Designing a minibinder against a DUF4325 domain-containing protein

The chemical problem at this site, on a DUF4325 domain-containing protein from Alphaproteobacteria, is that much of it is already comfortable in water. Arginines, threonines and loop backbone surround a few nonpolar side chains, and a binder has to repay the cost of stripping water from whatever it covers. All structures and binding effects here come from prediction, not measurement.

The target: MTDINLFELTGDGAVRNLTGHERGVEARVRYDLEKLDEVQEPVRVIVPESVYTLTPSFFQGMFAESVRKLGETFLTHYRFDASALIMRQVQRGISSANMQRGSLLQH

The starting 83-residue binder: SEIIEMILSKSKAFKKIFEKLDKKGKKIMEFMLDFRDMESEHDLREVLDDASEELINKYGFDKKEVKKAMKDIVKIFRKWRAQ

Computed backbone of the complex, before any changes:
């Protein structure tokens, strides 16, 4: 099982909120998620306790393409080791990525 | 930190909430509201959504009072960025 540890993105713990789409894209490149999307073994994503937010924009930059590729298997392939606070953000990010594939009519 | 103290000095609404938090809740708010982690107002608003949910659902604060505090924080952020 491959581990990716997001502590590496925190400047030794100084950054506590992972924000911004461009930072998410940079994280995707850093950990080579394009390749990890295609491997058969699960990937463990470690979000350290020092991180209090993983925003929807950051999630989209890092994982949106993975969500589109893997669909309902996304969370069985990418296994998040994270707080309940972070897991709510992950769930929101998955919902947002799926909605970007099509448009929804507003009433 | 300097940022949380600035917010407390400029928002009575947030100060009332913060004073009622336990040690753990104060730490969570202090770290979530670190303006230095935010590249834009959009980033802040995404963080404030999570902070609001924590205050309302875990700590039981009134939705209207939390919303007022969050509006104050957005205004403070705008002024902080403009300097």

Each mutant is built on the running best and compared with it. Swaps are always in the binder, and target residues are marked as such.

Following Asp34Ala with Val47Lys, predicted affinity decreases sharply from the start. Asp34, in the loop between binder helices 3 and 4, only grazes target Asn17, while Val47 on helix 4 rests against target Thr53. The mutant has no reliable bound model. Burying a lysine's charge could be costly, but either swap may be responsible.

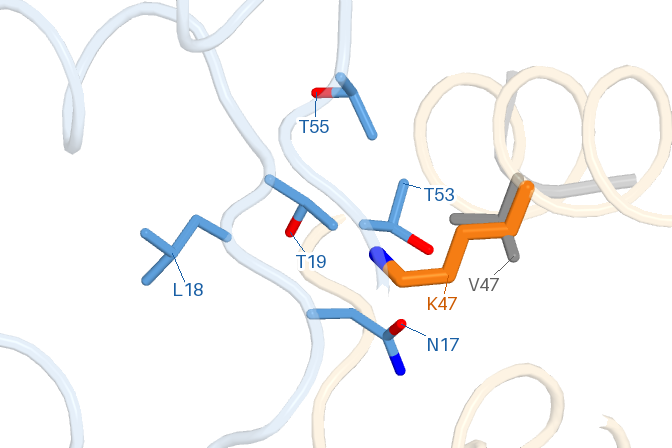
Val47Lys overlaid on the earlier pose near target Thr19, Thr53 and Thr55, with the old side chain gray, the new one orange and target residues blue. Dashes in these pictures mark polar contacts in a single prediction; a bond that most other predictions lack is treated as absent in the text.

Asp34Tyr with Glu46Leu is a large predicted regression from the running best. Asp34 has little contact to lose, but Glu46 on helix 4 hydrogen-bonds to target Thr55 and Ser57, including the serine's backbone. Leucine cannot make those bonds, a plausible reason why this mutant cannot be placed with confidence.

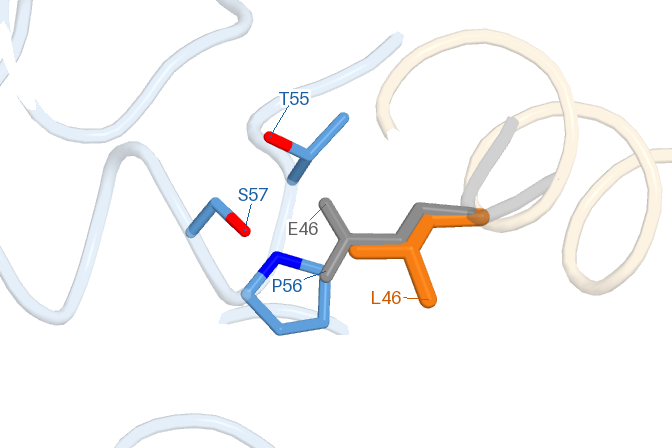
Glu46Leu overlaid on the earlier pose beside target Thr55, Pro56 and Ser57.

What Asp43Ser with Glu53Leu does to modelled binding is improve it, and both helix 4 swaps carry forward. Ser43 stays against target Thr19 but gives up aspartate's hydrogen bonds to target Thr19 and Gly20. Leu53 gives up salt bridges to target Arg88 and Arg92. Meanwhile, binder Glu39 gains a hydrogen bond to target Thr19, and binder Met38 meets target Asn17. The loop may sit better, though neither swap can take the credit alone.

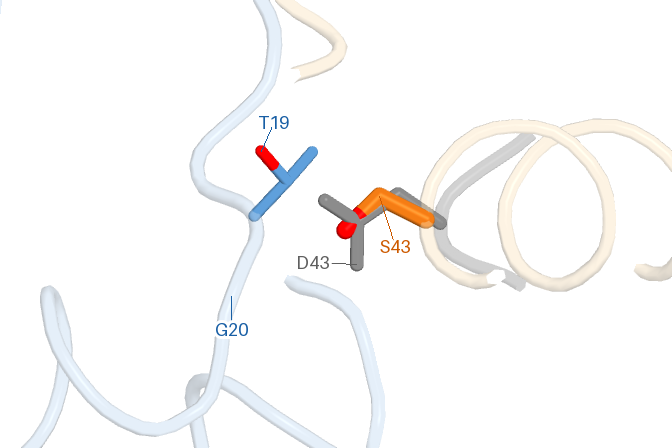
Asp43Ser with target Thr19 and Gly20.

Phe31Asn is predicted to be beneficial, and it joins the running best. This helix 3 position keeps its packing against target Arg16 and Tyr52 and its backbone hydrogen bond to target Asn17, and it adds a hydrogen bond to the arginine. A small amide probably suits this polar neighborhood better than a phenyl ring.

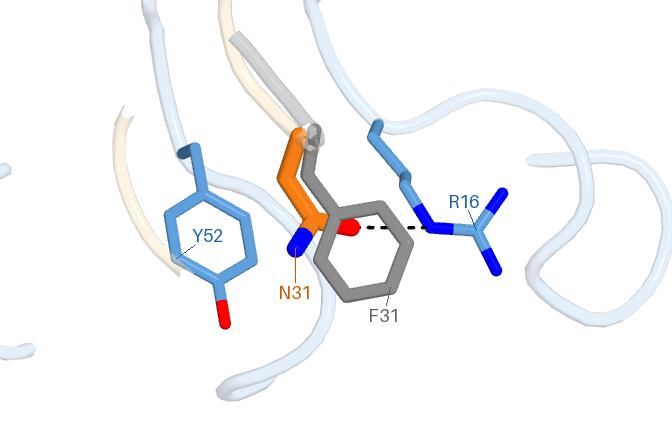
Phe31Asn with target Arg16 and Tyr52.

For computed binding, Asn31Tyr with Glu39Leu is very harmful. Tyr31 keeps the packing but loses the hydrogen bond to target Arg16. In the loop, Leu39 still touches target Arg23, but without glutamate's salt bridge or its hydrogen bonds to target Thr19 and Gly20. Binder Met32 and Met38 also lose packing, so the cause may be shared.

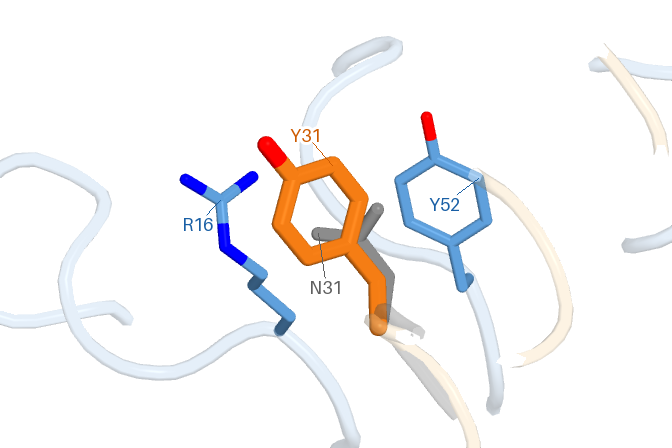
Asn31Tyr with target Arg16 and Tyr52.

Binding is next modelled for Lys27Thr with Glu46Ile, which hurts it badly. Lys27 on helix 3 only brushes target Tyr52, so suspicion falls on removing the carboxylate that engages target Thr55 and Ser57. As with leucine at 46, no convincing complex emerges, although both cases include a second swap.

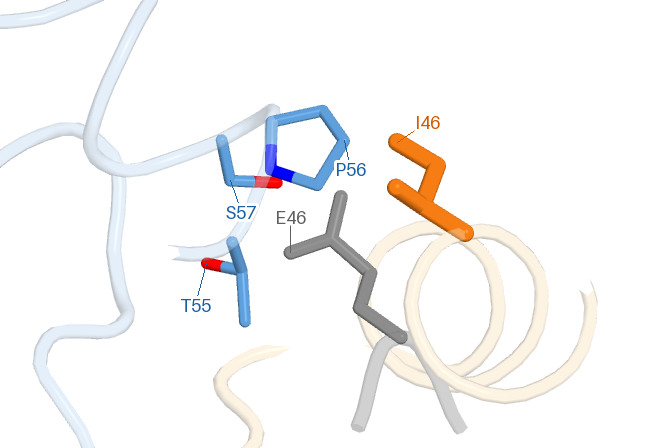
Glu46Ile with target Thr55, Pro56 and Ser57.

Predicted affinity following Lys27Ile with Met32Tyr drops steeply. Lys27 is peripheral, whereas Met32 on helix 3 lies against target Leu85 and bonds through its backbone to target Asn17. A rigid ring may not fit where flexible methionine does, but without a dependable pose that remains a guess.

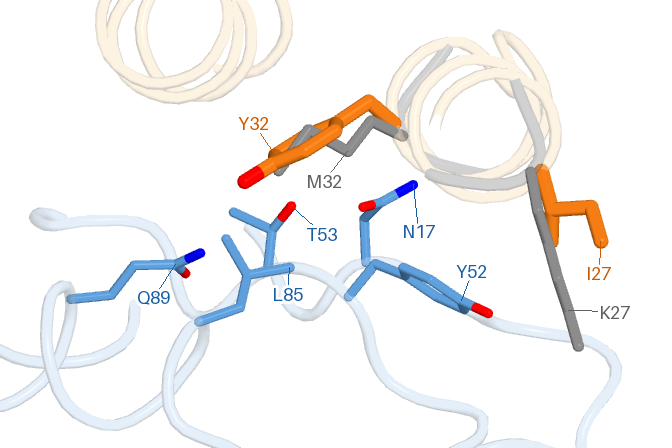
Met32Tyr and Lys27Ile overlaid on the earlier pose near target Asn17, Tyr52 and Leu85.

Asp34Asn with Lys64Glu gives essentially no predicted change, and the running best stays. Like the aspartate, Asn34 only skims target Ala14, Arg16 and Asn17. Position 64 on helix 5 makes no lasting target contact with either charge.

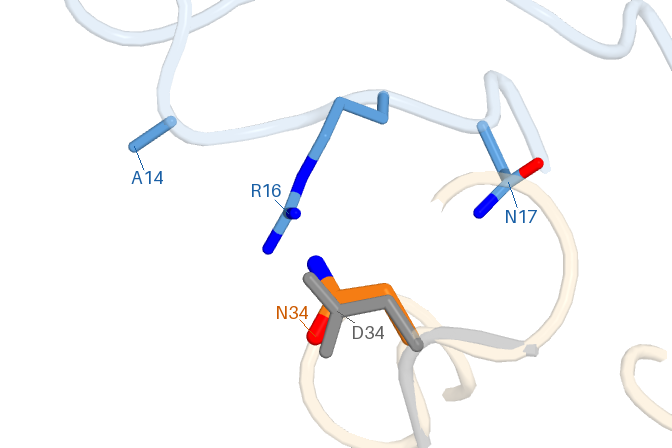
Asp34Asn with target Ala14, Arg16 and Asn17.

What Asp34Glu with Glu39Lys does to expected binding is reduce it greatly. Lys39 loses the hydrogen bonds to target Thr19 and Gly20 and the salt bridge to target Arg23. Glu34 gains a backbone hydrogen bond to target Asn17, but binder Asp37 loses its bonds to the backbone of target Arg16 and Asn17. The damage may therefore extend across the loop.

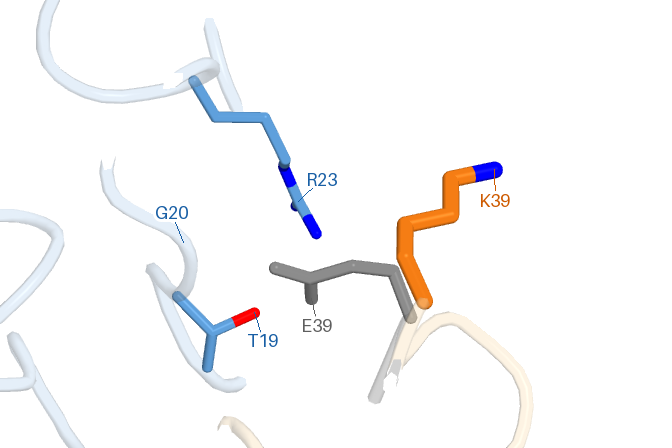
Glu39Lys with target Thr19, Gly20 and Arg23.

Val47Ser is predicted to be strongly detrimental. Valine sits against target Thr53, and the smaller, polar serine is enough by itself to leave the binding mode uncertain. Together with the lysine mutant, this suggests that position 47 needs nonpolar bulk, whether for the interface or for the binder's own packing.

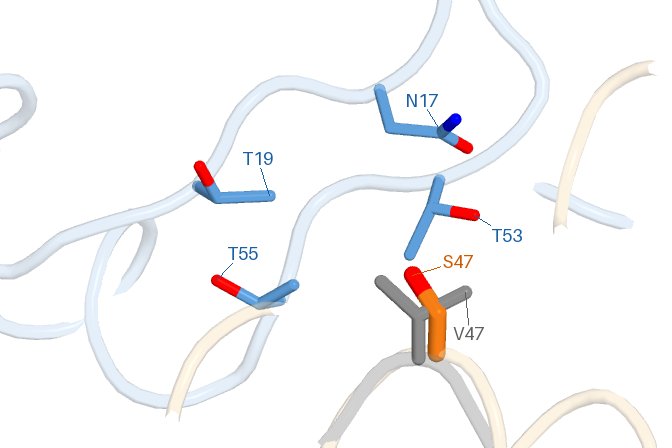
Val47Ser overlaid on the earlier pose near target Asn17, Thr19, Thr53 and Thr55.

For modelled binding, Met32Asn with Leu53Gln is very damaging. Leu53 hardly reaches target Arg92, while Met32 offers a nonpolar surface to target Leu85. There is no trustworthy structure to inspect, but losing the methionine seems the likelier cause, in line with the Met32Tyr mutant.

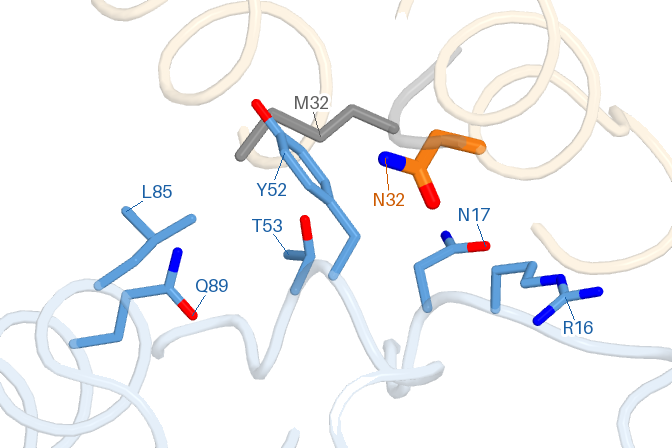
Met32Asn with target Asn17, Tyr52, Thr53 and Leu85.

Binding is computed for Met38Leu with Glu39Asp, which hurts it severely. Leu38 loosens methionine's contact with target Asn17. Asp39 keeps the salt bridge to target Arg23 but loses the hydrogen bonds to target Thr19 and Gly20, and binder Asp37 loses its backbone bond to that threonine. Preserving charge is evidently not enough in this loop.

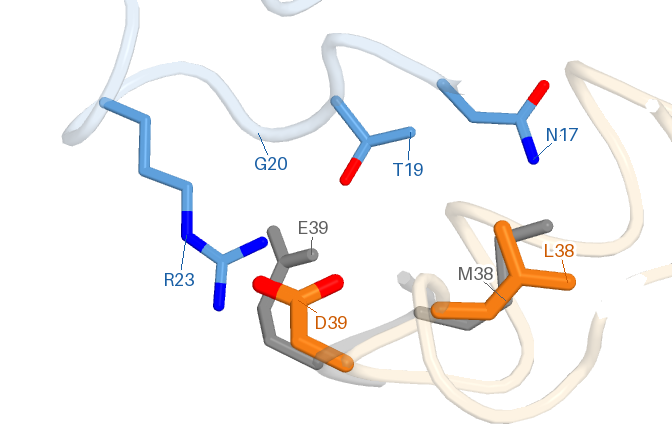
Glu39Asp and Met38Leu with target Asn17, Thr19, Gly20 and Arg23.

Following Asp37Asn with Glu54Asp, expected affinity falls far below the running best. Asp37 hydrogen-bonds to the backbone of target Arg16 and Asn17, and Glu54 on helix 4 pairs with target Arg88. Asparagine replaces an acceptor oxygen with a donor group, and aspartate has less reach than glutamate. Either could explain why the mutant finds no well-defined placement.

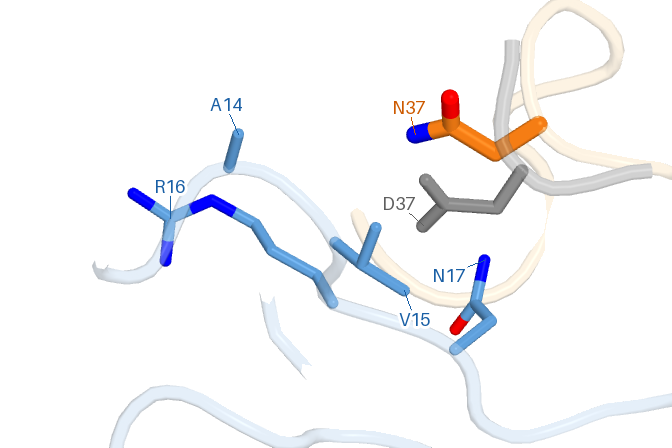
Asp37Asn with target Ala14, Val15, Arg16 and Asn17.

Ile28Met shows no real change in predicted binding and is not kept. Both side chains lean from helix 3 onto target Tyr52. Nearby, binder Met32 trades target Leu85 for target Tyr52, and binder Glu54 picks up the leucine, apparently an even exchange.

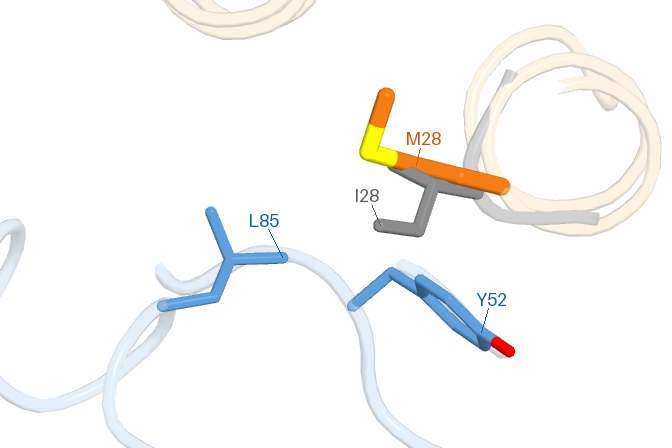
Ile28Met with target Tyr52 and Leu85.

The effect of Asp34Asn with Asp50Leu on predicted binding is to improve it, and both carry forward. Asn34 now rests against target Arg16. Leu50 on helix 4 keeps aspartate's contact with target Gln89 but drops its salt bridge to target Arg92. Binder Ile28 and Glu54 replace Met32 against target Leu85, and binder Val47 leaves target Thr53. Asp34Asn was neutral in its earlier pairing, which points toward Leu50, perhaps because leucine is cheaper to bury than a carboxylate. A joint effect remains possible.

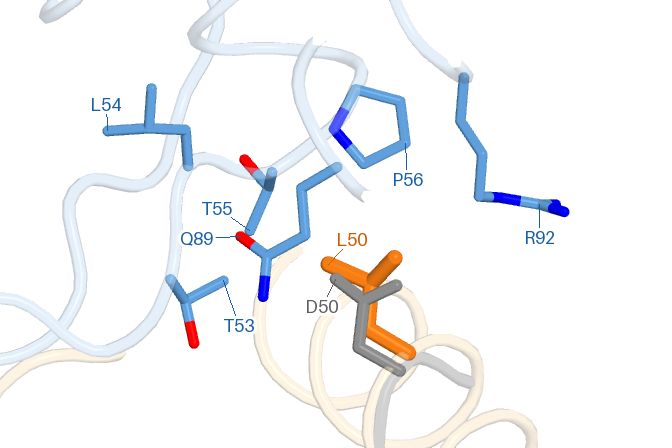
Asp50Leu with target Thr53, Pro56, Gln89 and Arg92.

Glu39Arg with Lys58His is predicted to be neutral, so neither is kept. Glu39, which by now lacks its salt bridge, gives up its hydrogen bonds to target Thr19 and Gly20, and Arg39 puts a positive charge against target Arg23. On helix 4, His58 keeps lysine's contact with target Arg88 without the like-charge pairing. The effects may cancel, or both may be small.

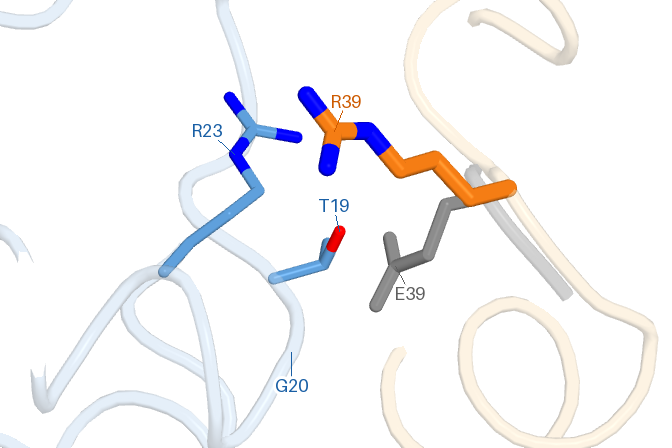
Glu39Arg with target Thr19, Gly20 and Arg23.

The best design overall carries Phe31Asn, Asp34Asn, Asp43Ser, Asp50Leu and Glu53Leu. It is predicted to bind far better than the start, with a confidently modelled interface.

Its sequence: SEIIEMILSKSKAFKKIFEKLDKKGKKIMENMLNFRDMESEHSLREVLDLASLELINKYGFDKKEVKKAMKDIVKIFRKWRAQ

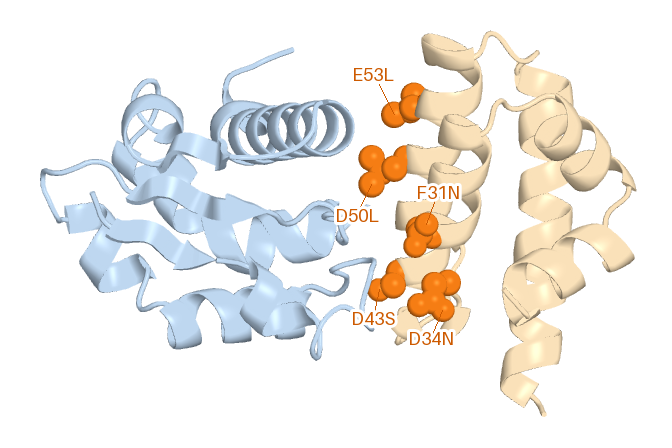
The final complex, with the target pale blue, the binder pale orange and side chains that differ from the start as orange spheres.

The predictions favor carboxylates where the target offers backbone and hydroxyl partners: binder Asp37 at target Arg16 and Asn17, and binder Glu46 at target Thr55 and Ser57, supported by binder His42. Around them, they favor small polar residues at 31 and 43, methionine at 32 and 38, valine at 47, and isoleucine or methionine at 28. Glu39 suits target Thr19, although arginine is tolerated there alongside His58. Facing the target helix from Leu85 to Arg92, leucines at binder 50 and 53 can replace salt-bridging acids, while binder Glu54 keeps its pairing with target Arg88.

The models argue against polar residues at 47, aromatic rings at 31, nonpolar residues at 46, and assuming that conservative swaps in the binder's loop are safe. Of those warnings, only the ones for 31 and 47 have support from single swaps; the others are inferred from pairs.